# Side-chain changes in a minibinder against a pyridoxamine 5'-phosphate oxidase domain protein

A phenylalanine on one of the target's helices is the landmark of this site, and the starting binder meets it with both its second and third helices. The target is a pyridoxamine 5'-phosphate oxidase N-terminal domain-containing protein from Eubacteriales, possibly just one domain of it.

Target sequence: MKVLDEKVIDLLTKEPLWWLGTYSNEPNVVPVGFKEVAEDGTLIVGDVFLNHTLKNINENGKIVVTAGGSNGMVAYQIKGTAVHVTEGPYVEKYKKVAETMFKGQVSAKGALIITPEKVIVASPGPKNNMEM

Starting binder, 67 residues: SKEYFNELAKKIDEYMEEMAKKYDNKLARKLYKAFREYVEEVKDDPSDEDLKTMIQMAFTFMQLLNQ

Predicted starting complex, target first:
Amino acid sequence: MKVLDEKVIDLLTKEPLWWLGTYSNEPNVVPVGFKEVAEDGTLIVGDVFLNHTLKNINENGKIVVTAGGSNGMVAYQIKGTAVHVTEGPYVEKYKKVAETMFKGQVSAKGALIITPEKVIVASPGPKNNMEM
Amino acid sequence: SKEYFNELAKKIDEYMEEMAKKYDNKLARKLYKAFREYVEEVKDDPSDEDLKTMIQMAFTFMQLLNQ
């Protein structure tokens, strides 16, 4: 786990949603619930209805993932790069997850593979705004 | 946690019902049906994972409408 320590991974796993920030001409922020932290420390997002997020990623590859603040006053900003893939094991996994959850009515059309590069504490405390 | 789950489920149900009618969207009505079925399956003993799933269903429904 190159960039993420265990406290960050624990929070990312327990939070029901991540918030994805991207930009090109203007900023865009969306919530996602199809998400996991892979064993190698990459962040995976199942793509069911992403739109402007994909356009922005395809243009510059830049992303921020924010999570936390719902319990225990802990939150992080995770900056990194993302690629959108339309095939592979994570795509097949999230197709099954989405199809099971919605009785076959929706599926995933791809996945985001996010490589974390920097983690910033985004919650009150002596480490606020510090890079980890 | 059962009481909180069921209170939140009721709020989500009201939201989805209102939006499915307002937008007259066939897929939204199908997602709402899937939501109702899921809640009925788990409401008597919901886990922490069920709460996460319910929230995910609500946000997926919202994102469909934002297309």
């Amino acid at each position: 786990m190159k960039v993420l320590d265990e406290k960050v991974i624990d929070l990312l796993t327990k939070e029901p949603l991540w918030w994805l920030g991207t930009y090109s001409n203007e900023p865009n922020v969306v919530p996602v619930g199809f998400k996991e932290v892979a064993e190698d420390g990459t962040l995976i997002v199942g793509d069911v209805f992403l739109n402007h997020t994909l356009k922005n990623i395809n243009e510059n590859g830049k992303i921020v993932v924010t999570a936390g603040g719902s319990n225990g006053m802990v939150a992080y900003q995770i900056k990194g790069t993302a690629v959108h893939v339309t095939e592979g094991p994570y795509v097949e996994k999230y197709k099954k997850v989405a199809e099971t959850m919605f009785k076959g009515q929706v599926s995933a059309k791809g996945a985001l593979i996010i490589t974390p590069e920097k983690v910033i504490v985004a919650s009150p405390g002596p480490k606020n705004n510090m890079e980890m | 946690s059962k009481e909180y789950f069921n209170e939140l489920a009721k709020k989500i149900d009201e939201y989805m019902e209102e939006m499915a009618k307002k937008y007259d969207n066939k897929l939204a009505r199908k997602l709402y049906k899937a939501f109702r079925e899921y809640v009925e399956e788990v409401k008597d003993d919901p886990s922490d994972e069920d709460l996460k799933t319910m929230i995910q269903m609500a946000f997926t429904f919202m994102q469909l409408l934002n297309q």

That landmark is target F102. Binder helix 2 covers it and the adjoining loop, while helix 3 runs from target K14 and P16, past P31 and F34, to F49. All structures and binding effects here come from computation rather than measurement. Each mutant is made from, and compared with, the working design, meaning the best one so far.

## K30N

Binder K30, on helix 2, rests against target Q105. With asparagine there, the score is essentially unchanged, and the working design keeps its lysine. N30 holds the contact and adds a hydrogen bond to target Q105, which binder L31 now touches too. The new bond may merely replace one that these polar groups would make with water.

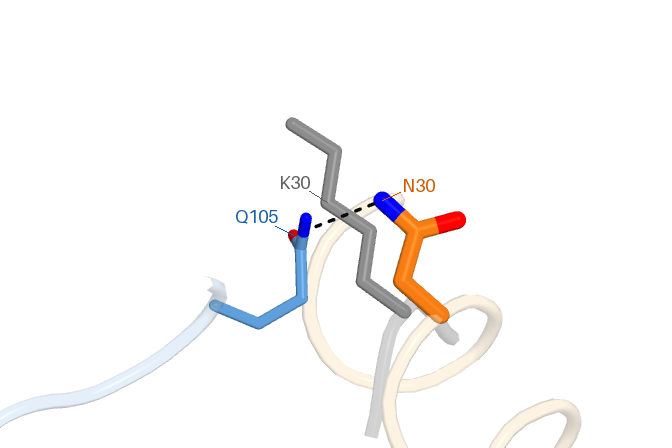
K30N beside target Q105, with the old side chain gray, the new one orange and target residues blue. The close-ups each come from a single predicted structure, whose polar contacts are dashed; some don't hold up in repeat predictions, and the text doesn't count them.

## L31F

This change puts an aromatic ring in place of binder L31, which lies against target F102 and V106. The mutant is far inferior by the score. No reliable binding pose emerges, so the reason is a guess: a space that accommodates leucine may be too tight for a larger, rigid ring.

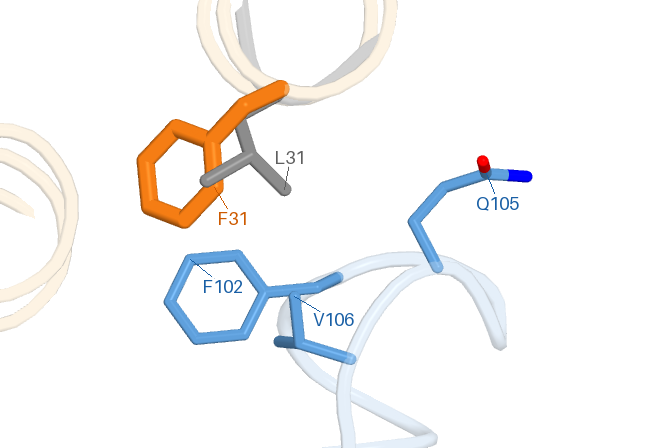
L31F with target F102, Q105 and V106.

## E37V and Q56F

Binder E37, on helix 2, only grazes target K103 and becomes valine. Binder Q56, on helix 3, becomes phenylalanine; the glutamine hydrogen-bonds to the backbone of target G33 and contacts G33, F34 and M101. By the score, the pair is far inferior, and its placement on the target is uncertain. The ring could crowd the target backbone, or losing a negative charge near the lysine could hurt, but the two effects cannot be separated.

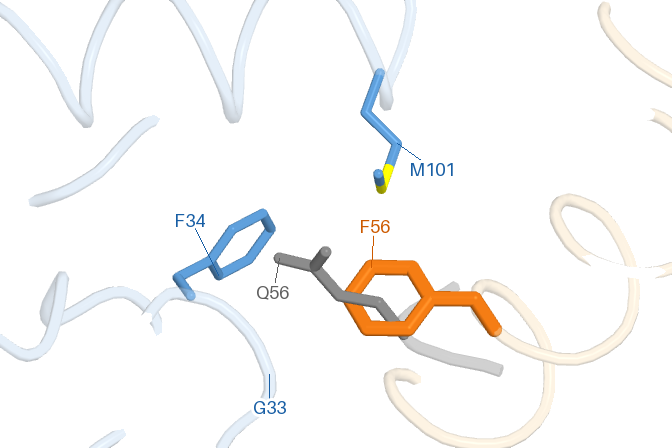
Q56F with target G33, F34 and M101.

## M57L

Leucine replaces binder M57, which reaches from helix 3 to target M101 and F102. The result is far inferior by the score, with no dependable model of the complex. Both residues are hydrophobic and similar in size, so shape is the likely issue: flexible, unbranched methionine may settle where forked leucine cannot.

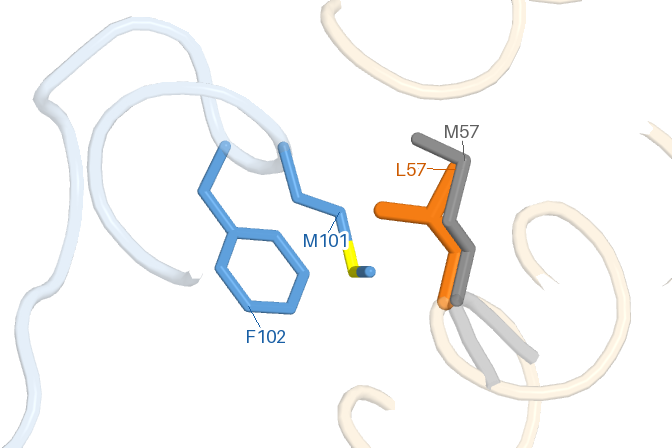
M57L next to target M101 and F102.

## Q63F

Late in helix 3, binder Q63 hydrogen-bonds to the backbone of target P31 and leans on target F49. Phenylalanine here gives a mutant that is far inferior by the score. Its contacts cannot be read with confidence, but the ring cannot supply that hydrogen bond and may also be too bulky.

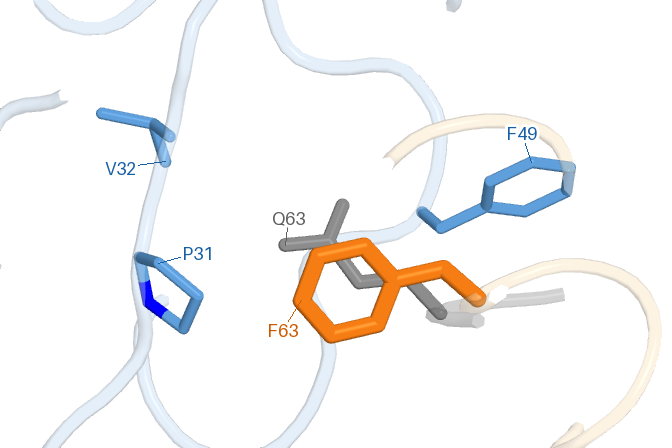
Q63F with target P31, V32 and F49.

## K52P

Binder K52, early in helix 3, hydrogen-bonds to the backbone of target T13 and K14 and touches target K14 and P16. The proline mutant is inferior by the score and has no convincing pose. Proline lacks lysine's reach and its hydrogen-bonding amino group, and it may also disturb the helix.

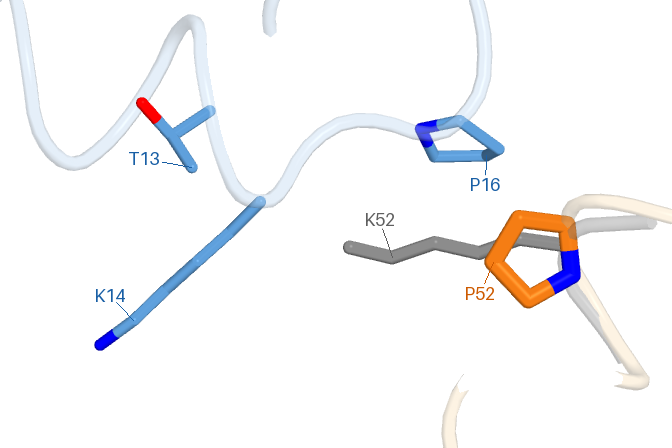
K52P near target T13, K14 and P16.

## Q56P

Proline now replaces binder Q56, the residue facing target G33, F34 and M101. The score rates this mutant inferior, and the prediction cannot place it securely. A likely cause is strain within helix 3, since proline has no backbone NH to continue the helical hydrogen bonds.

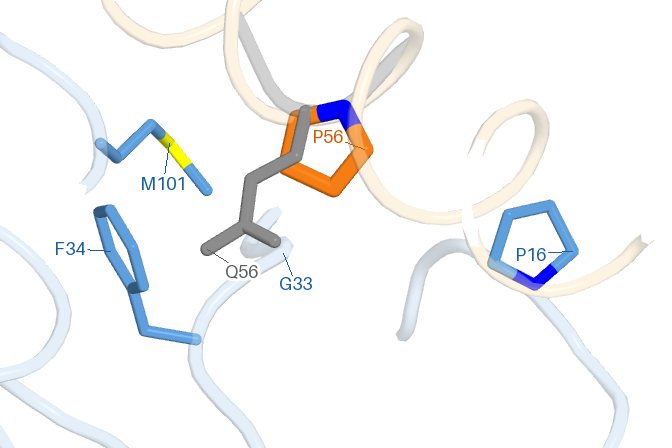
Q56P with target P16, G33, F34 and M101.

## A34V

Binder A34, on helix 2, touches target F102 with its methyl group. Changing it to valine makes the mutant superior by the score, and it becomes the working design. V34 keeps target F102 and reaches K103, while binder L31 picks up target Q105. The extra methyl groups probably fill spare room beside the ring, enough to outweigh valine's weaker preference for helices.

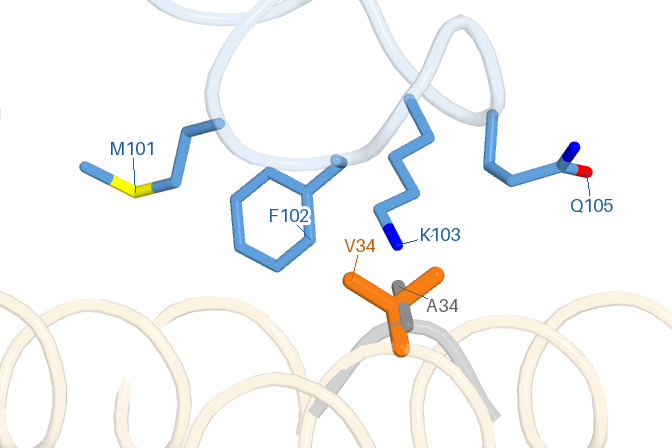
A34V with target M101, F102, K103 and Q105.

## L31Q and K52R

Glutamine replaces binder L31, currently against target F102, Q105 and V106. Arginine replaces binder K52, which in this design bonds to the backbone of target T13 and touches P16. Together they are far inferior by the score and yield no trustworthy pose. Burying a polar amide beside target F102 and V106 is a plausible cost, though arginine's bulkier tip could also be responsible.

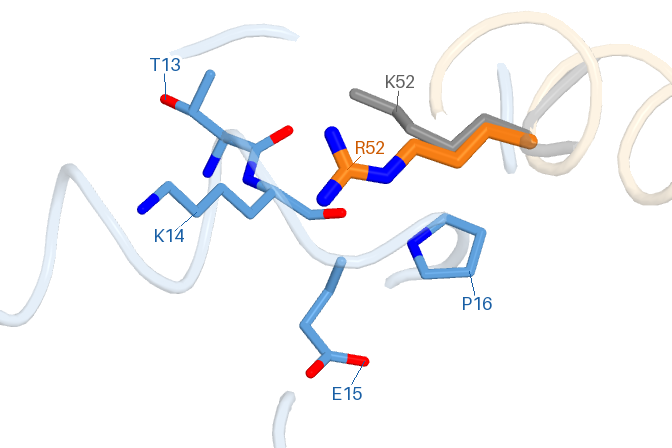
K52R, with the mutant laid onto the earlier design's pose, beside target T13, K14, E15 and P16.

## Q67D

The binder's last residue, Q67, lies on target F49 and hydrogen-bonds to its backbone. With aspartate in its place, the mutant is far inferior by the score. D67 leaves target F49 to touch and hydrogen-bond with target N51. Binder M62 gains target P31, but binder L31 loses target Q105 and binder K52 loses its bond to target T13. The new polar contacts seem a poor exchange for covering the aromatic ring.

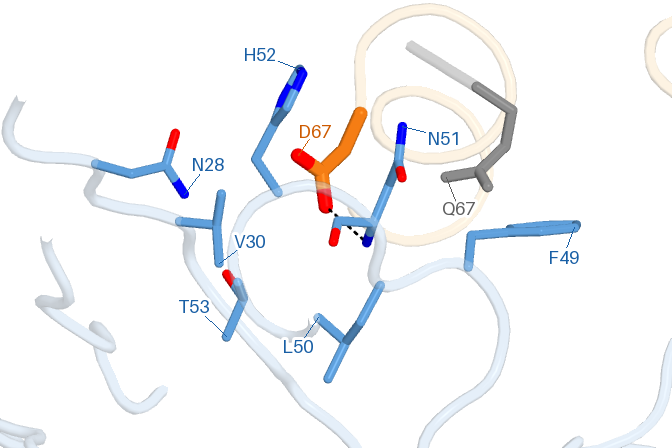
Q67D, with the old binder laid onto the new pose, near target N28, V30 and F49 through T53.

## Q56I

Isoleucine takes the place of binder Q56, which bonds to the backbone of target G33 and contacts G33, F34 and M101. By the score this mutant is superior, so the working design now carries A34V and Q56I. I56 touches the same target residues without the hydrogen bond. This largely nonpolar patch apparently prefers a medium-sized aliphatic group to an amide. Hydrophobicity alone seems insufficient, given the proline mutant and the pair containing phenylalanine.

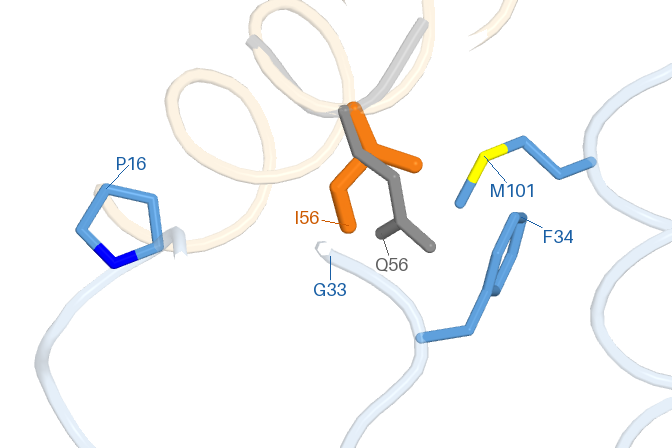
Q56I among target P16, G33, F34 and M101.

## F59N and Q63N

Two binder residues a turn apart on helix 3 become asparagine. F59 lies against target L17 and P31, while Q63 bonds to the backbone of target P31 and touches F49. The double mutant is superior by the score, and both changes join the working design.

N59 keeps the ring's partners and adds a hydrogen bond to the backbone of target P31, and N63 preserves the glutamine's contacts. Elsewhere, binder L31 loses target Q105, and binder K52 and Q67 lose their bonds to the backbones of target T13 and F49, respectively. Short amides may suit the accessible backbone at target P31 well enough to offset this, although neither change can be credited alone.

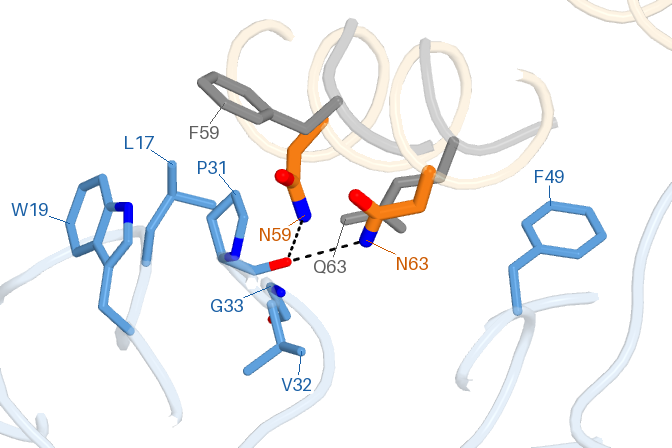
F59N and Q63N with target L17, W19, P31, V32, G33 and F49.

## L64F

Binder L64, near the end of helix 3, contacts target F49. Swapping in phenylalanine leaves the score about level, so leucine stays. F64 still meets target F49, while binder L27 and L31 lose target V106. Any benefit from pairing the rings may be cancelled by that loss.

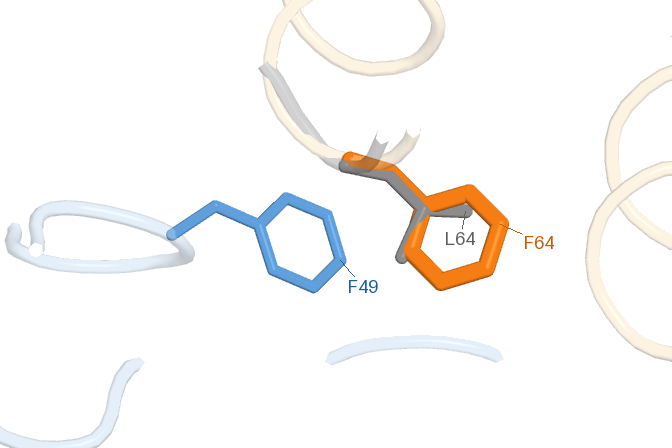
L64F beside target F49.

## K30R and Q67D

Arginine replaces binder K30, next to target Q105, and aspartate replaces binder Q67, which now simply rests on target F49. This combination is inferior by the score. R30 adds a hydrogen bond to target Q105. D67 moves onto target V30 and N51, hydrogen-bonding with target N28, N51 and H52. Meanwhile binder K52 loses its bond to target K14 and its contact with P16, and binder N63 loses target F49. The losses at both ends of helix 3 probably outweigh the added bonds.

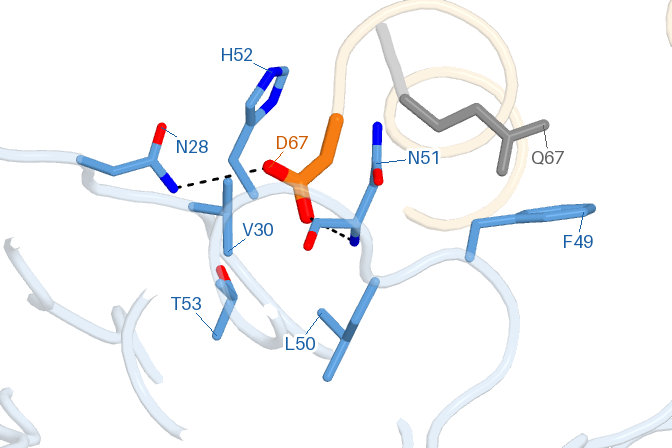
Q67D in the double mutant, with target N28, V30 and F49 through T53.

## Q67D without K30R

Here aspartate replaces binder Q67, the neighbor of target F49, while binder K30 stays. The mutant comes out far inferior by the score. D67 contacts target V30, L50 and N51 and hydrogen-bonds with N51 and H52, and both it and binder N63 give up target F49. Every D67 mutant draws the terminus off that ring, which suggests a shared cause. The milder decline of the preceding pair hints that K30R offsets some of the cost.

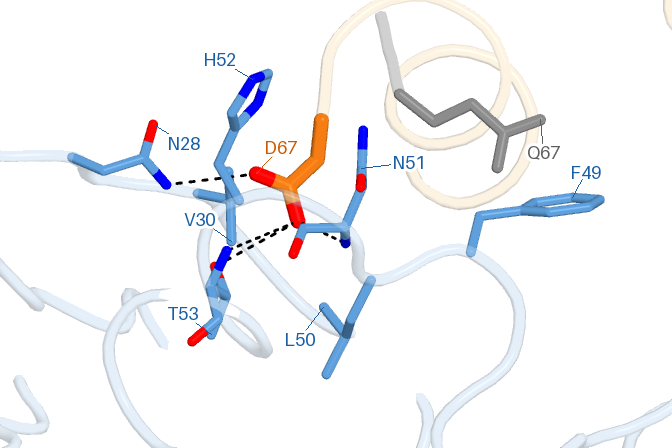
Q67D as a single change, with target N28, V30 and F49 through T53.

## I56S

Serine replaces binder I56, which sits against target G33, F34 and M101. The score marks this mutant as inferior, and isoleucine stays. S56 reaches only target M101, and binder K52 shifts its hydrogen bond from the backbone of target K14 to that of T13. A small polar side chain probably leaves the patch underfilled.

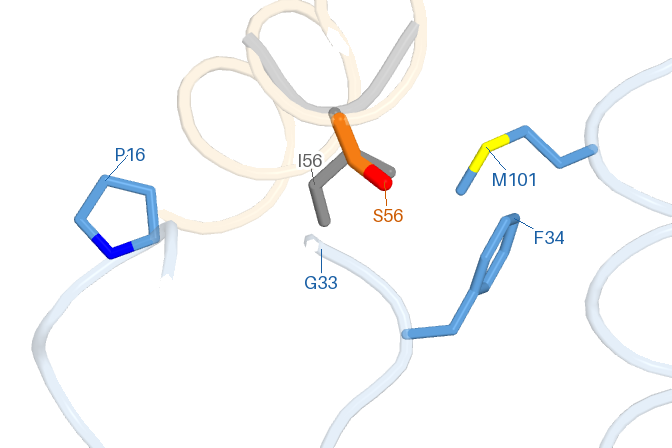
I56S with target P16, G33, F34 and M101.

## The resulting design

The best design overall carries A34V, Q56I, F59N and Q63N. It is far superior to the start by the score, and its interface is predicted with confidence.

Final sequence: SKEYFNELAKKIDEYMEEMAKKYDNKLARKLYKVFREYVEEVKDDPSDEDLKTMIIMANTFMNLLNQ

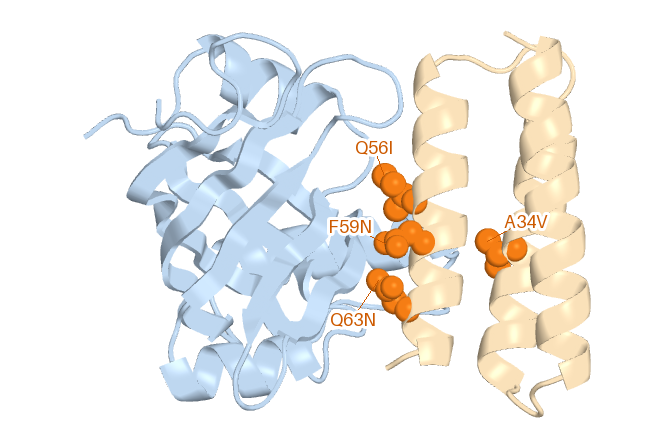
The whole final complex, with the target pale blue, the binder pale orange and side chains that differ from the start as orange spheres.

## What this target wants from a binder

The predictions favor closely fitted nonpolar side chains around target M101 and F102: leucine at binder position 31, valine at 34, isoleucine at 56 and methionine at 57. Near target P31 they favor asparagines at binder positions 59 and 63, tested as a pair, both bonding to the target backbone.

Target F49 is best kept covered, here by binder T60, N63, L64 and Q67. At the edges of the modelled interface, binder K52 bonds to the backbone of target K14, and binder E37 forms a salt bridge with target K103. Binder L27, I55 and T60 make contacts but remain untested.

The predictions argue against proline at binder position 52 or 56, phenylalanine at 31 or 63, leucine at 57, serine at 56 and aspartate at 67. Extra hydrogen bonds alone do not ensure better predicted binding, especially when they come at the expense of nonpolar contact.